Designing a minibinder for a DUF2325 domain-containing protein from Myxococcia

Target sequence: MRITLIGGVERNERALSKIAQSLGHELDFHGGHMNGRGVEVMERQIERSDLVLVTTDVNSHTAVMVARNASKRMGRELVMMRSCNPTRFRELLTARATEAKAA

Starting binder sequence: SVDEFEADVSRLLKEAETMSDEAVERAIRAMLGRISREELKRILRVGGLGPEEFLRVYFETILEVNPDMPPKSRRALKRIIELALEKVAA

The two are predicted to dock like this:
Amino acid sequence: MRITLIGGVERNERALSKIAQSLGHELDFHGGHMNGRGVEVMERQIERSDLVLVTTDVNSHTAVMVARNASKRMGRELVMMRSCNPTRFRELLTARATEAKAA
Amino acid sequence: SVDEFEADVSRLLKEAETMSDEAVERAIRAMLGRISREELKRILRVGGLGPEEFLRVYFETILEVNPDMPPKSRRALKRIIELALEKVAA
């Protein structure tokens, strides 16, 4: 599936992308900046996503609200989390694969 | 820009914990006074939301993300939103 991660520490993007790819997913990253075309970029990323992840410890509140509004409008699943490190990201994706198998 | 507005709000909320209520009121009015009504309405038009709806959802979002917000900072935030709503409505 395609995942958009909004906010958080951009230096983890490479590691998170590798984790997603290893589990058969694609990762898009948005830093949470709403200046310029930031809103348009985020909305386009959400539009093509199956899952939207939003961090709350390192992110702008404007980015959080835009992501929530766009995801609701487009019918995309959104998960809010305090932070998204490689360990937590792997756990999240692994748990969803287990749930999908049980369904 | 909306990012600059949010940076100003965040700075003021942090400072508010060490200020009197009167000083906080003056700082809020100074912050909003540097922005014309028309400019404020323009920068708060974000993600398909008008300025008033933006301010209401923005307030709710900050409270949701920061459930442990100190009482003084929470009062300052409420006052910022009230005065900003008043400004865009005029």
């Amino acid at each position: 599936m395609r995942i958009t991660l909004i906010g958080g520490v951009e230096r983890n993007e490479r590691a998170l992308s590798k984790i997603a790819q290893s589990l058969g997913h694609e990762l898009d990253f948005h830093g949470g900046h709403m200046n310029g075309r930031g809103v348009e970029v985020m909305e386009r990323q959400i539009e093509r996503s199956d899952l939207v992840l939003v961090t709350t410890d390192v992110n702008s509140h404007t980015a959080v609200m835009v992501a929530r509004n766009a995801s609701k409008r487009m019918g995309r699943e959104l998960v809010m989390m305090r932070s998204c490190n490689p360990t937590r990201f792997r756990e999240l994706l692994t748990a969803r694969a287990t749930e999908a198998k049980a369904a | 820009s909306v990012d600059e507005f949010e940076a100003d709000v965040s700075r003021l909320l942090k400072e508010a914990e060490t200020m009197s209520d009167e000083a906080v009121e003056r700082a809020i009015r100074a912050m909003l006074g540097r922005i014309s009504r028309e400019e404020l309405k323009r920068i708060l038009r974000v993600g398909g939301l008008g300025p008033e709806e933006f301010l209401r959802v923005y307030f709710e979002t900050i409270l949701e993300v920061n459930p442990d917000m100190p009482p003084k900072s929470r009062r300052a935030l409420k006052r910022i939103i009230e005065l900003a709503l008043e400004k865009v409505a005029a």

All structures and binding outcomes here are computed predictions, and none has been measured.

1. The first candidate combines Ser1Gly, Val2Ile, Glu6Arg and Thr61Phe. The binder's Ser1 grazes target Asn35, Val2 rests on target Thr62, Glu6 hydrogen-bonds to target His61 and Thr62, and Thr61 lies against target Val64 and Met65. Should we worry about binding? Yes, it is predicted to worsen sharply, with no reliable complex emerging. Reversing the charge at position 6 may be costly, but we cannot separate the four substitutions.

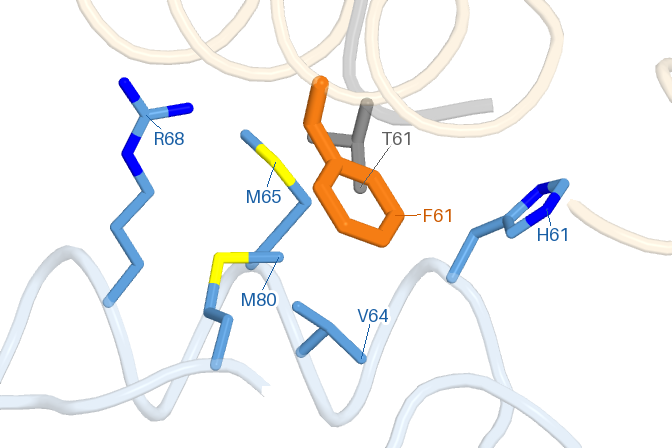
Thr61Phe near target Val64, Met65 and Arg68, with the old side chain gray, the new one orange and target residues blue. These views use one predicted model apiece and draw its polar contacts as dashes; some don't hold up in repeat predictions, and the text doesn't count them.

2. Take Asp3Glu, Arg42Glu, Leu49Glu and Pro51Ile. The binder's Asp3 hydrogen-bonds to the backbone of target Met34 and Asn35, Leu49 brushes target Met65 and Asn69, and Arg42 and Pro51 make no lasting contact. Does the modelled complex tighten or loosen? It loosens greatly, and the binder cannot be placed with confidence. No single substitution can be blamed.

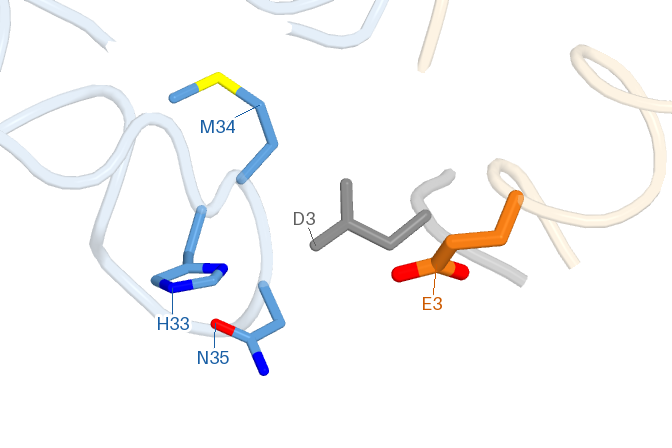
Asp3Glu beside target His33, Met34 and Asn35.

3. Glu6Asp shortens the binder's acid that sits against target Ser60 and His61 and hydrogen-bonds to target His61 and Thr62. Is the prediction better, worse or a tie? Better, and this becomes the working design. Asp6 keeps hydrogen bonds to the backbone of His61 and the side chain of Thr62, giving up the others. Binder Glu64 gains contact with target Met80, while binder Phe54 leaves Thr62. The shorter, less flexible acid may hold this polar site at less cost.

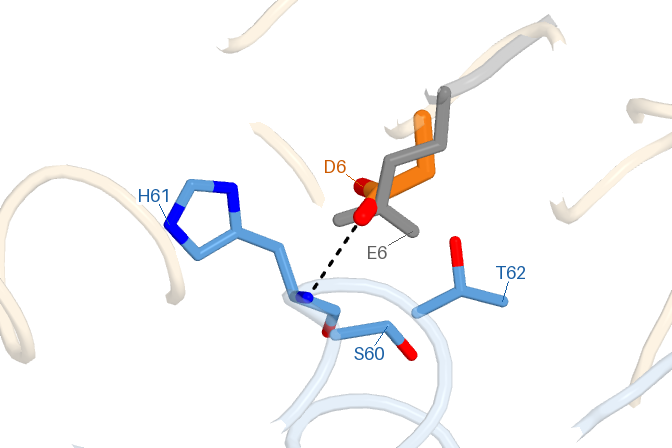
Glu6Asp with target Ser60, His61 and Thr62.

4. Consider Val2Leu, Asp6Asn, Gly47Lys and Tyr58Ile. The binder's Val2 touches target Met34 and Thr62, Asp6 holds target residues 60 to 62, Gly47 skims target Val66 and its surroundings, and Tyr58 lies on target His61 and Met65. What is the predicted consequence? Much reduced binding, without a trustworthy pose. Losing the acid or the aromatic ring could each matter, though neither is isolated here.

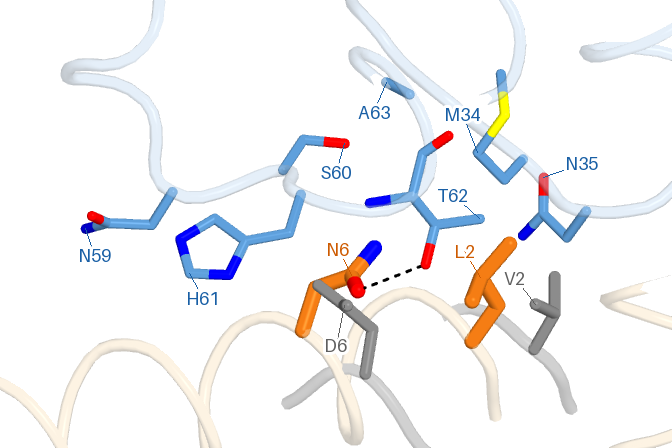
Asp6Asn and Val2Leu near target Met34, Ser60, His61 and Thr62.

5. Now come Gly47Ala, Phe54Ile, Tyr58Arg and Glu64Thr. The binder's Gly47 hardly meets the target, Phe54 and Tyr58 share target Met65, and Glu64 forms a salt bridge with target Arg68. Is this a stronger binder, a weaker one or no change? A far weaker one is predicted, and no dependable complex forms. Two rings and a charge pair go together, so the cause stays open.

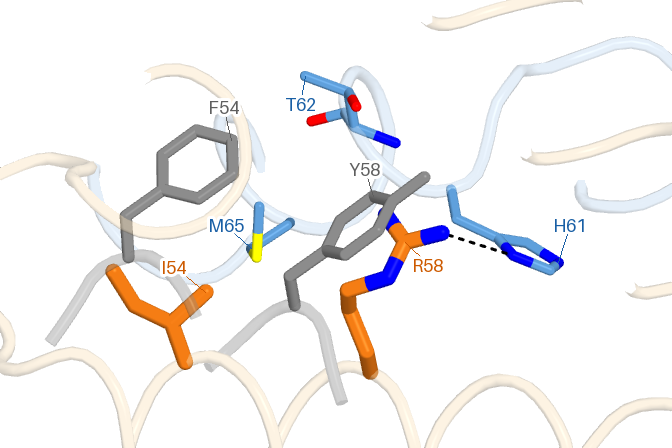
Tyr58Arg and Phe54Ile facing target His61, Thr62 and Met65.

6. Tyr58His alone changes the binder ring lying on target His61 and Met65. Does it weaken the interaction? Yes, severely in the model, which finds no convincing pose. Histidine is aromatic but smaller and more polar, and probably covers this patch poorly.

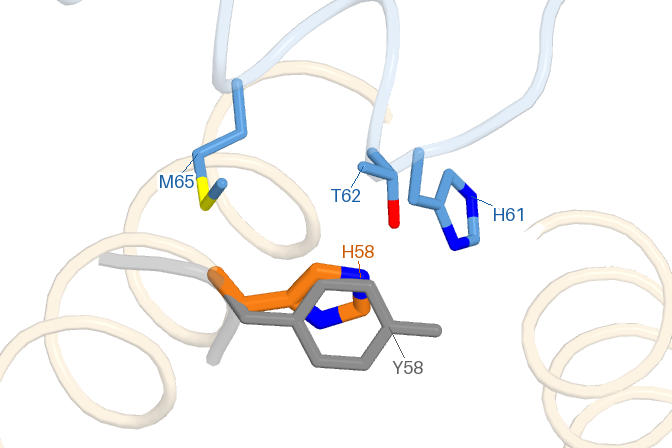
Tyr58His near target His61, Thr62 and Met65.

7. Gly47His adds a side chain to a binder loop that only skims target Val39, Glu43, Val66, Asn69 and Arg73. Is there cause for concern? Yes, binding is predicted to worsen. His47 settles against target Met65 and Val66, but binder Asp6 trades its hydrogen bond to target Thr62 for one to target His61. The added bulk may shift the binder, or the loop may need glycine's flexibility.

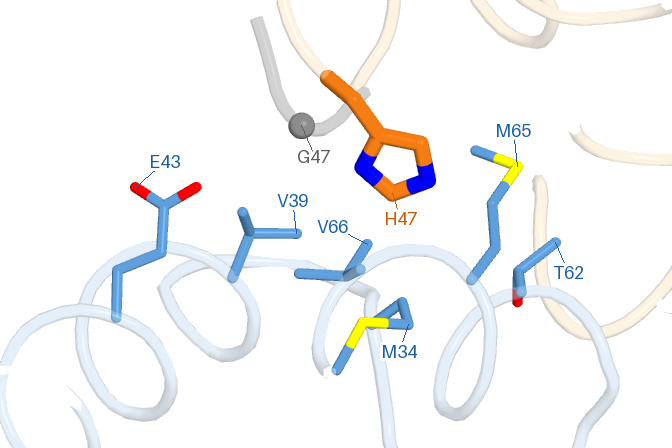
Gly47His among target Val39, Glu43, Met65 and Val66.

8. Val2Arg replaces a small hydrophobic binder residue touching target Met34 and Thr62. Does the complex tighten or loosen? In the model it loosens. Arg2 keeps both contacts and adds hydrogen bonds to target Met34 and Asn35, so the contacts do not explain the result. A long, charged side chain may be costly to confine here.

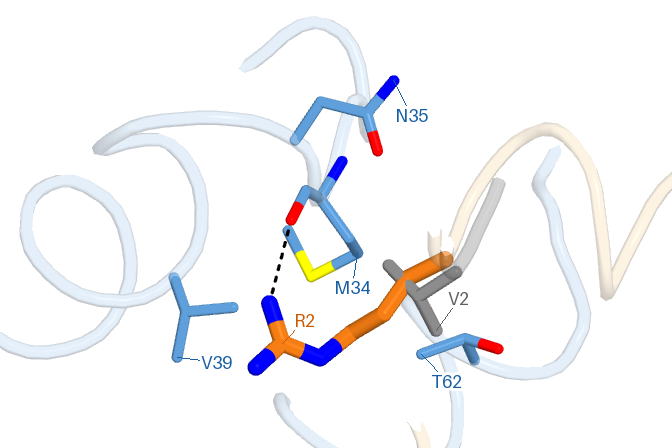
Val2Arg near target Met34, Asn35 and Thr62.

9. Asp3Glu returns by itself. The binder's Asp3 nestles against target His33, Met34 and Asn35, hydrogen-bonding to the last two. Better, worse or a tie? Worse, by prediction. Glu3 retains only a bond to the backbone of Met34, and binder Ser1 loses its bond to Asn35. The longer acid seems to fit this loop poorly, though that need not make its contacts indispensable.

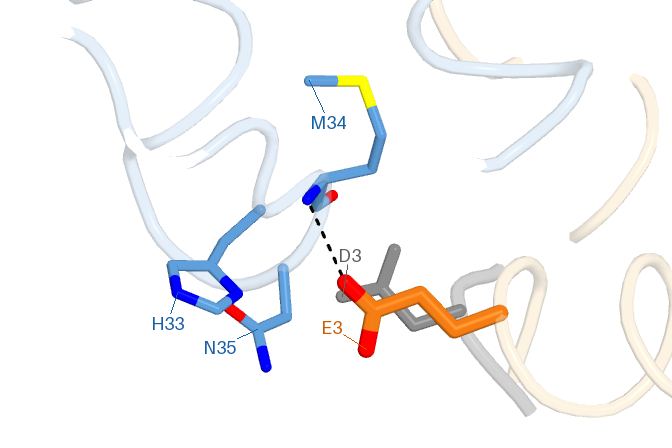
Asp3Glu alongside target His33, Met34 and Asn35.

10. Tyr58Val puts a small, branched side chain where the binder's tyrosine meets target His61 and Met65. How would you sum up the effect? Greatly reduced binding is predicted, with no credible docked structure. Taken with the histidine result, this suggests that the position needs a large ring, and that hydrophobicity alone is insufficient.

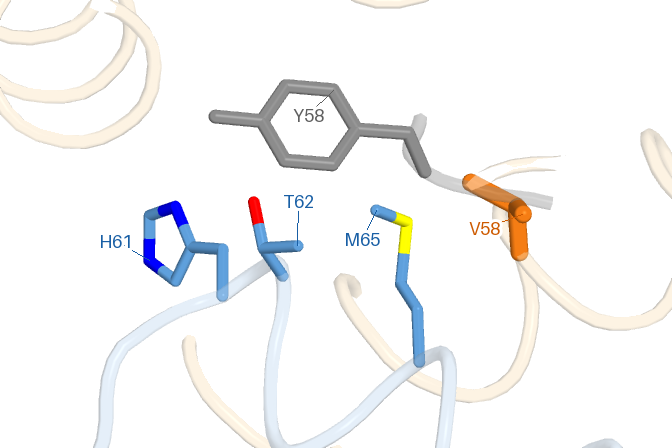
Tyr58Val opposite target His61, Thr62 and Met65.

11. Phe54Leu alters the binder residue resting on target Met65. Stronger, weaker or no change? Far weaker in the prediction, which yields no secure placement. Methionine sulfur often pairs well with an aromatic face, which leucine lacks. The ring may also support the binder's own fold.

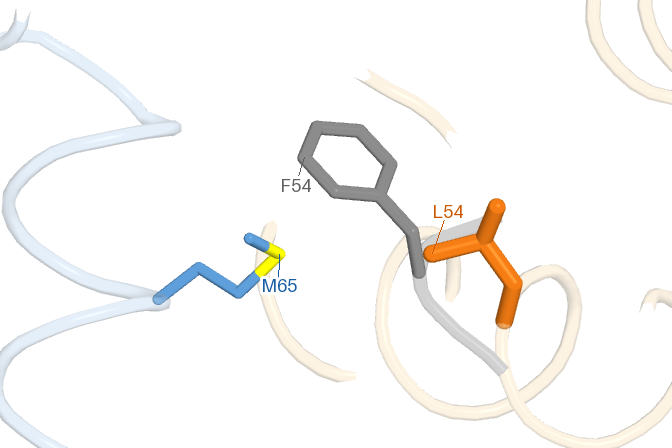
Phe54Leu beside target Met65, with the variant overlaid on the working design's pose.

12. Val57Trp enlarges a binder residue whose only partner is target Met65. Does that weaken the interaction? No, it is predicted to tighten, and this becomes the working design. Trp57 spans target Met65, Arg68, Asn69 and Lys72, and binder Thr61 now reaches Arg68 too. The broad indole probably suits the long side chains of this helix, covering surface that valine cannot reach.

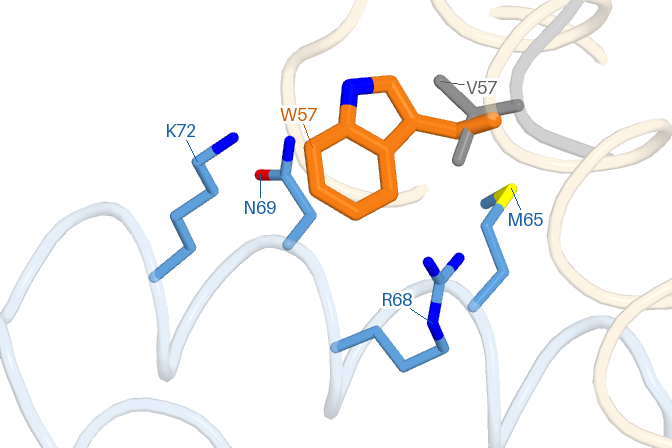
Val57Trp with target Met65, Arg68, Asn69 and Lys72.

13. Next are Asp3Arg, Glu4Asp, Met31Leu and Tyr58Trp. The binder's Asp3 hydrogen-bonds to target Met34 and Asn35, Glu4 and Met31 have no regular partner, and Tyr58 touches target His61 and Met65. Should we fear for binding? No, it is predicted to improve, and all four enter the working design. Trp58 lies on His61, while the other three make no stable contact. Binder Asp6 packs against target Thr62, and binder Val46 meets both Met34 and Thr62. No substitution earns individual credit, but Asp3's bonds appear dispensable in this setting, and position 58 keeps a large ring.

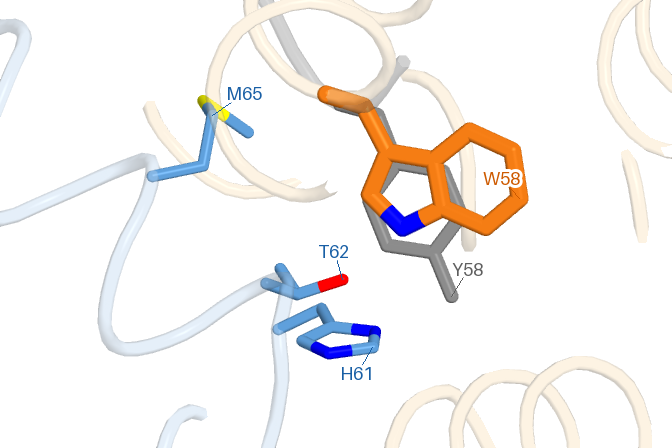
Tyr58Trp near target His61, Thr62 and Met65.

14. Glu52Lys reverses the charge of a binder residue with no steady partner on the target. Does the complex tighten or loosen? Neither; the modelled binding is about the same, and the working design keeps Glu52. Lys52 also stays clear of the target, which probably explains the indifference.

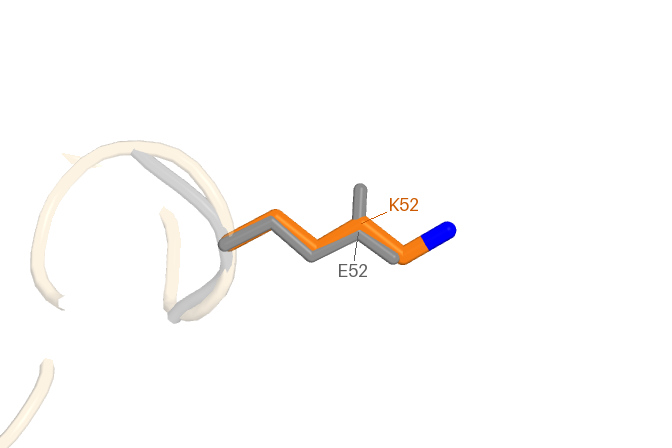
Glu52Lys, with no target residue close enough to show.

15. Val2Pro changes the binder residue touching target Thr62. Better, worse or a tie? A predicted tie, so Val2 stays. Pro2 has no lasting contact, suggesting that valine's contributes little. Proline is also often tolerated at the start of a helix.

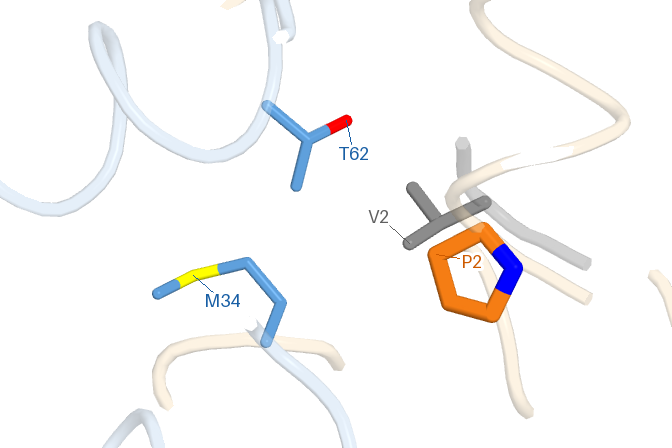
Val2Pro near target Met34 and Thr62.

16. Lys41Arg exchanges basic side chains at a binder position that does not engage the target. What follows for binding? It is predicted to be essentially unaltered, and Lys41 is retained. Arg41 finds no partner either, and the charge is conserved.

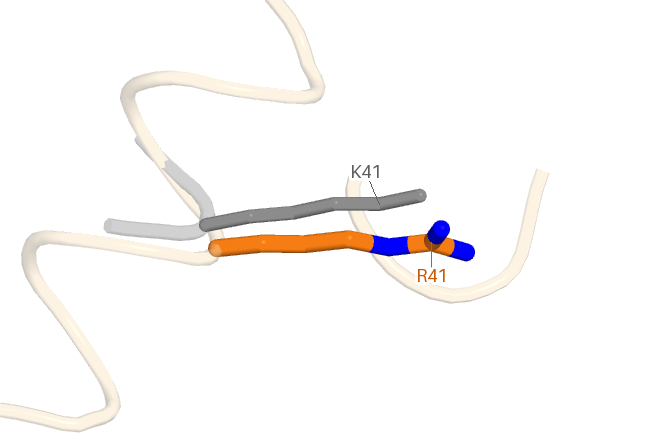
Lys41Arg, with no target residue within drawing range.

17. Val65Gln makes a polar residue of the binder valine that sits against target Thr56 and His61. Stronger, weaker or no change? Weaker, the model predicts. Gln65 touches target Thr56 and Val64 and hydrogen-bonds to His61. That bond may not repay the cost of shielding an amide from water where a compact hydrophobic group fits.

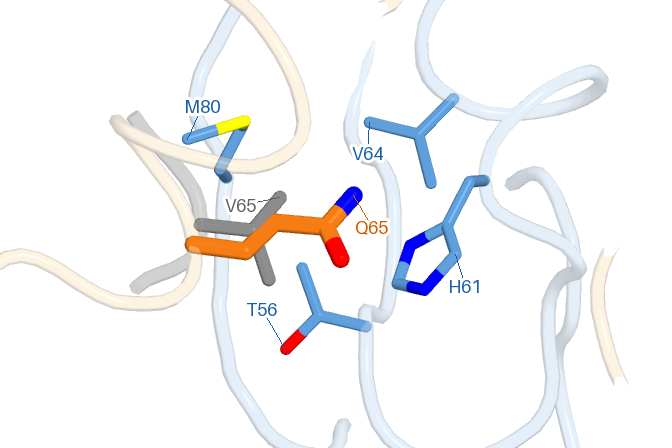
Val65Gln among target Thr56, His61, Val64 and Met80.

The best design overall is candidate 13, which carries Asp3Arg, Glu4Asp, Glu6Asp, Met31Leu, Val57Trp and Tyr58Trp. It is predicted to bind far better than the starting design, with a confidently modelled interface.

Final binder sequence: SVRDFDADVSRLLKEAETMSDEAVERAIRALLGRISREELKRILRVGGLGPEEFLRWWFETILEVNPDMPPKSRRALKRIIELALEKVAA

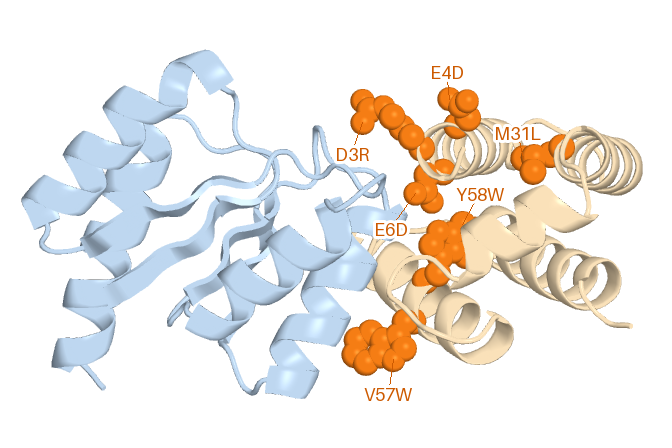
The whole final complex, with the target pale blue, the binder pale orange and side chains that differ from the start as orange spheres.

What does this target want? The predictions favor a binder that covers the target helix from His61 to Lys72. On the binder, that means a short acid at position 6 to hydrogen-bond with target Ser60 and Thr62, phenylalanine at 54 against target Thr62 and Met65, tryptophan at 57 across target Met65, Arg68, Asn69 and Lys72, and a large aromatic at 58 on target His61. A compact hydrophobic residue is preferred at 65, facing target Thr56 and His61. Binder Val46, Leu49, Thr61, Ile62 and Glu64 complete the contact surface, though none is tested alone.

The predictions discourage smaller side chains at binder positions 54 and 58, histidine in place of Gly47, arginine at 2, glutamate at 3 and glutamine at 65. The substitutions tried at 41 and 52, away from the interface, make little difference. Extra hydrogen bonds do not guarantee better predicted binding, which seems to depend more on side chains of the right length and shape.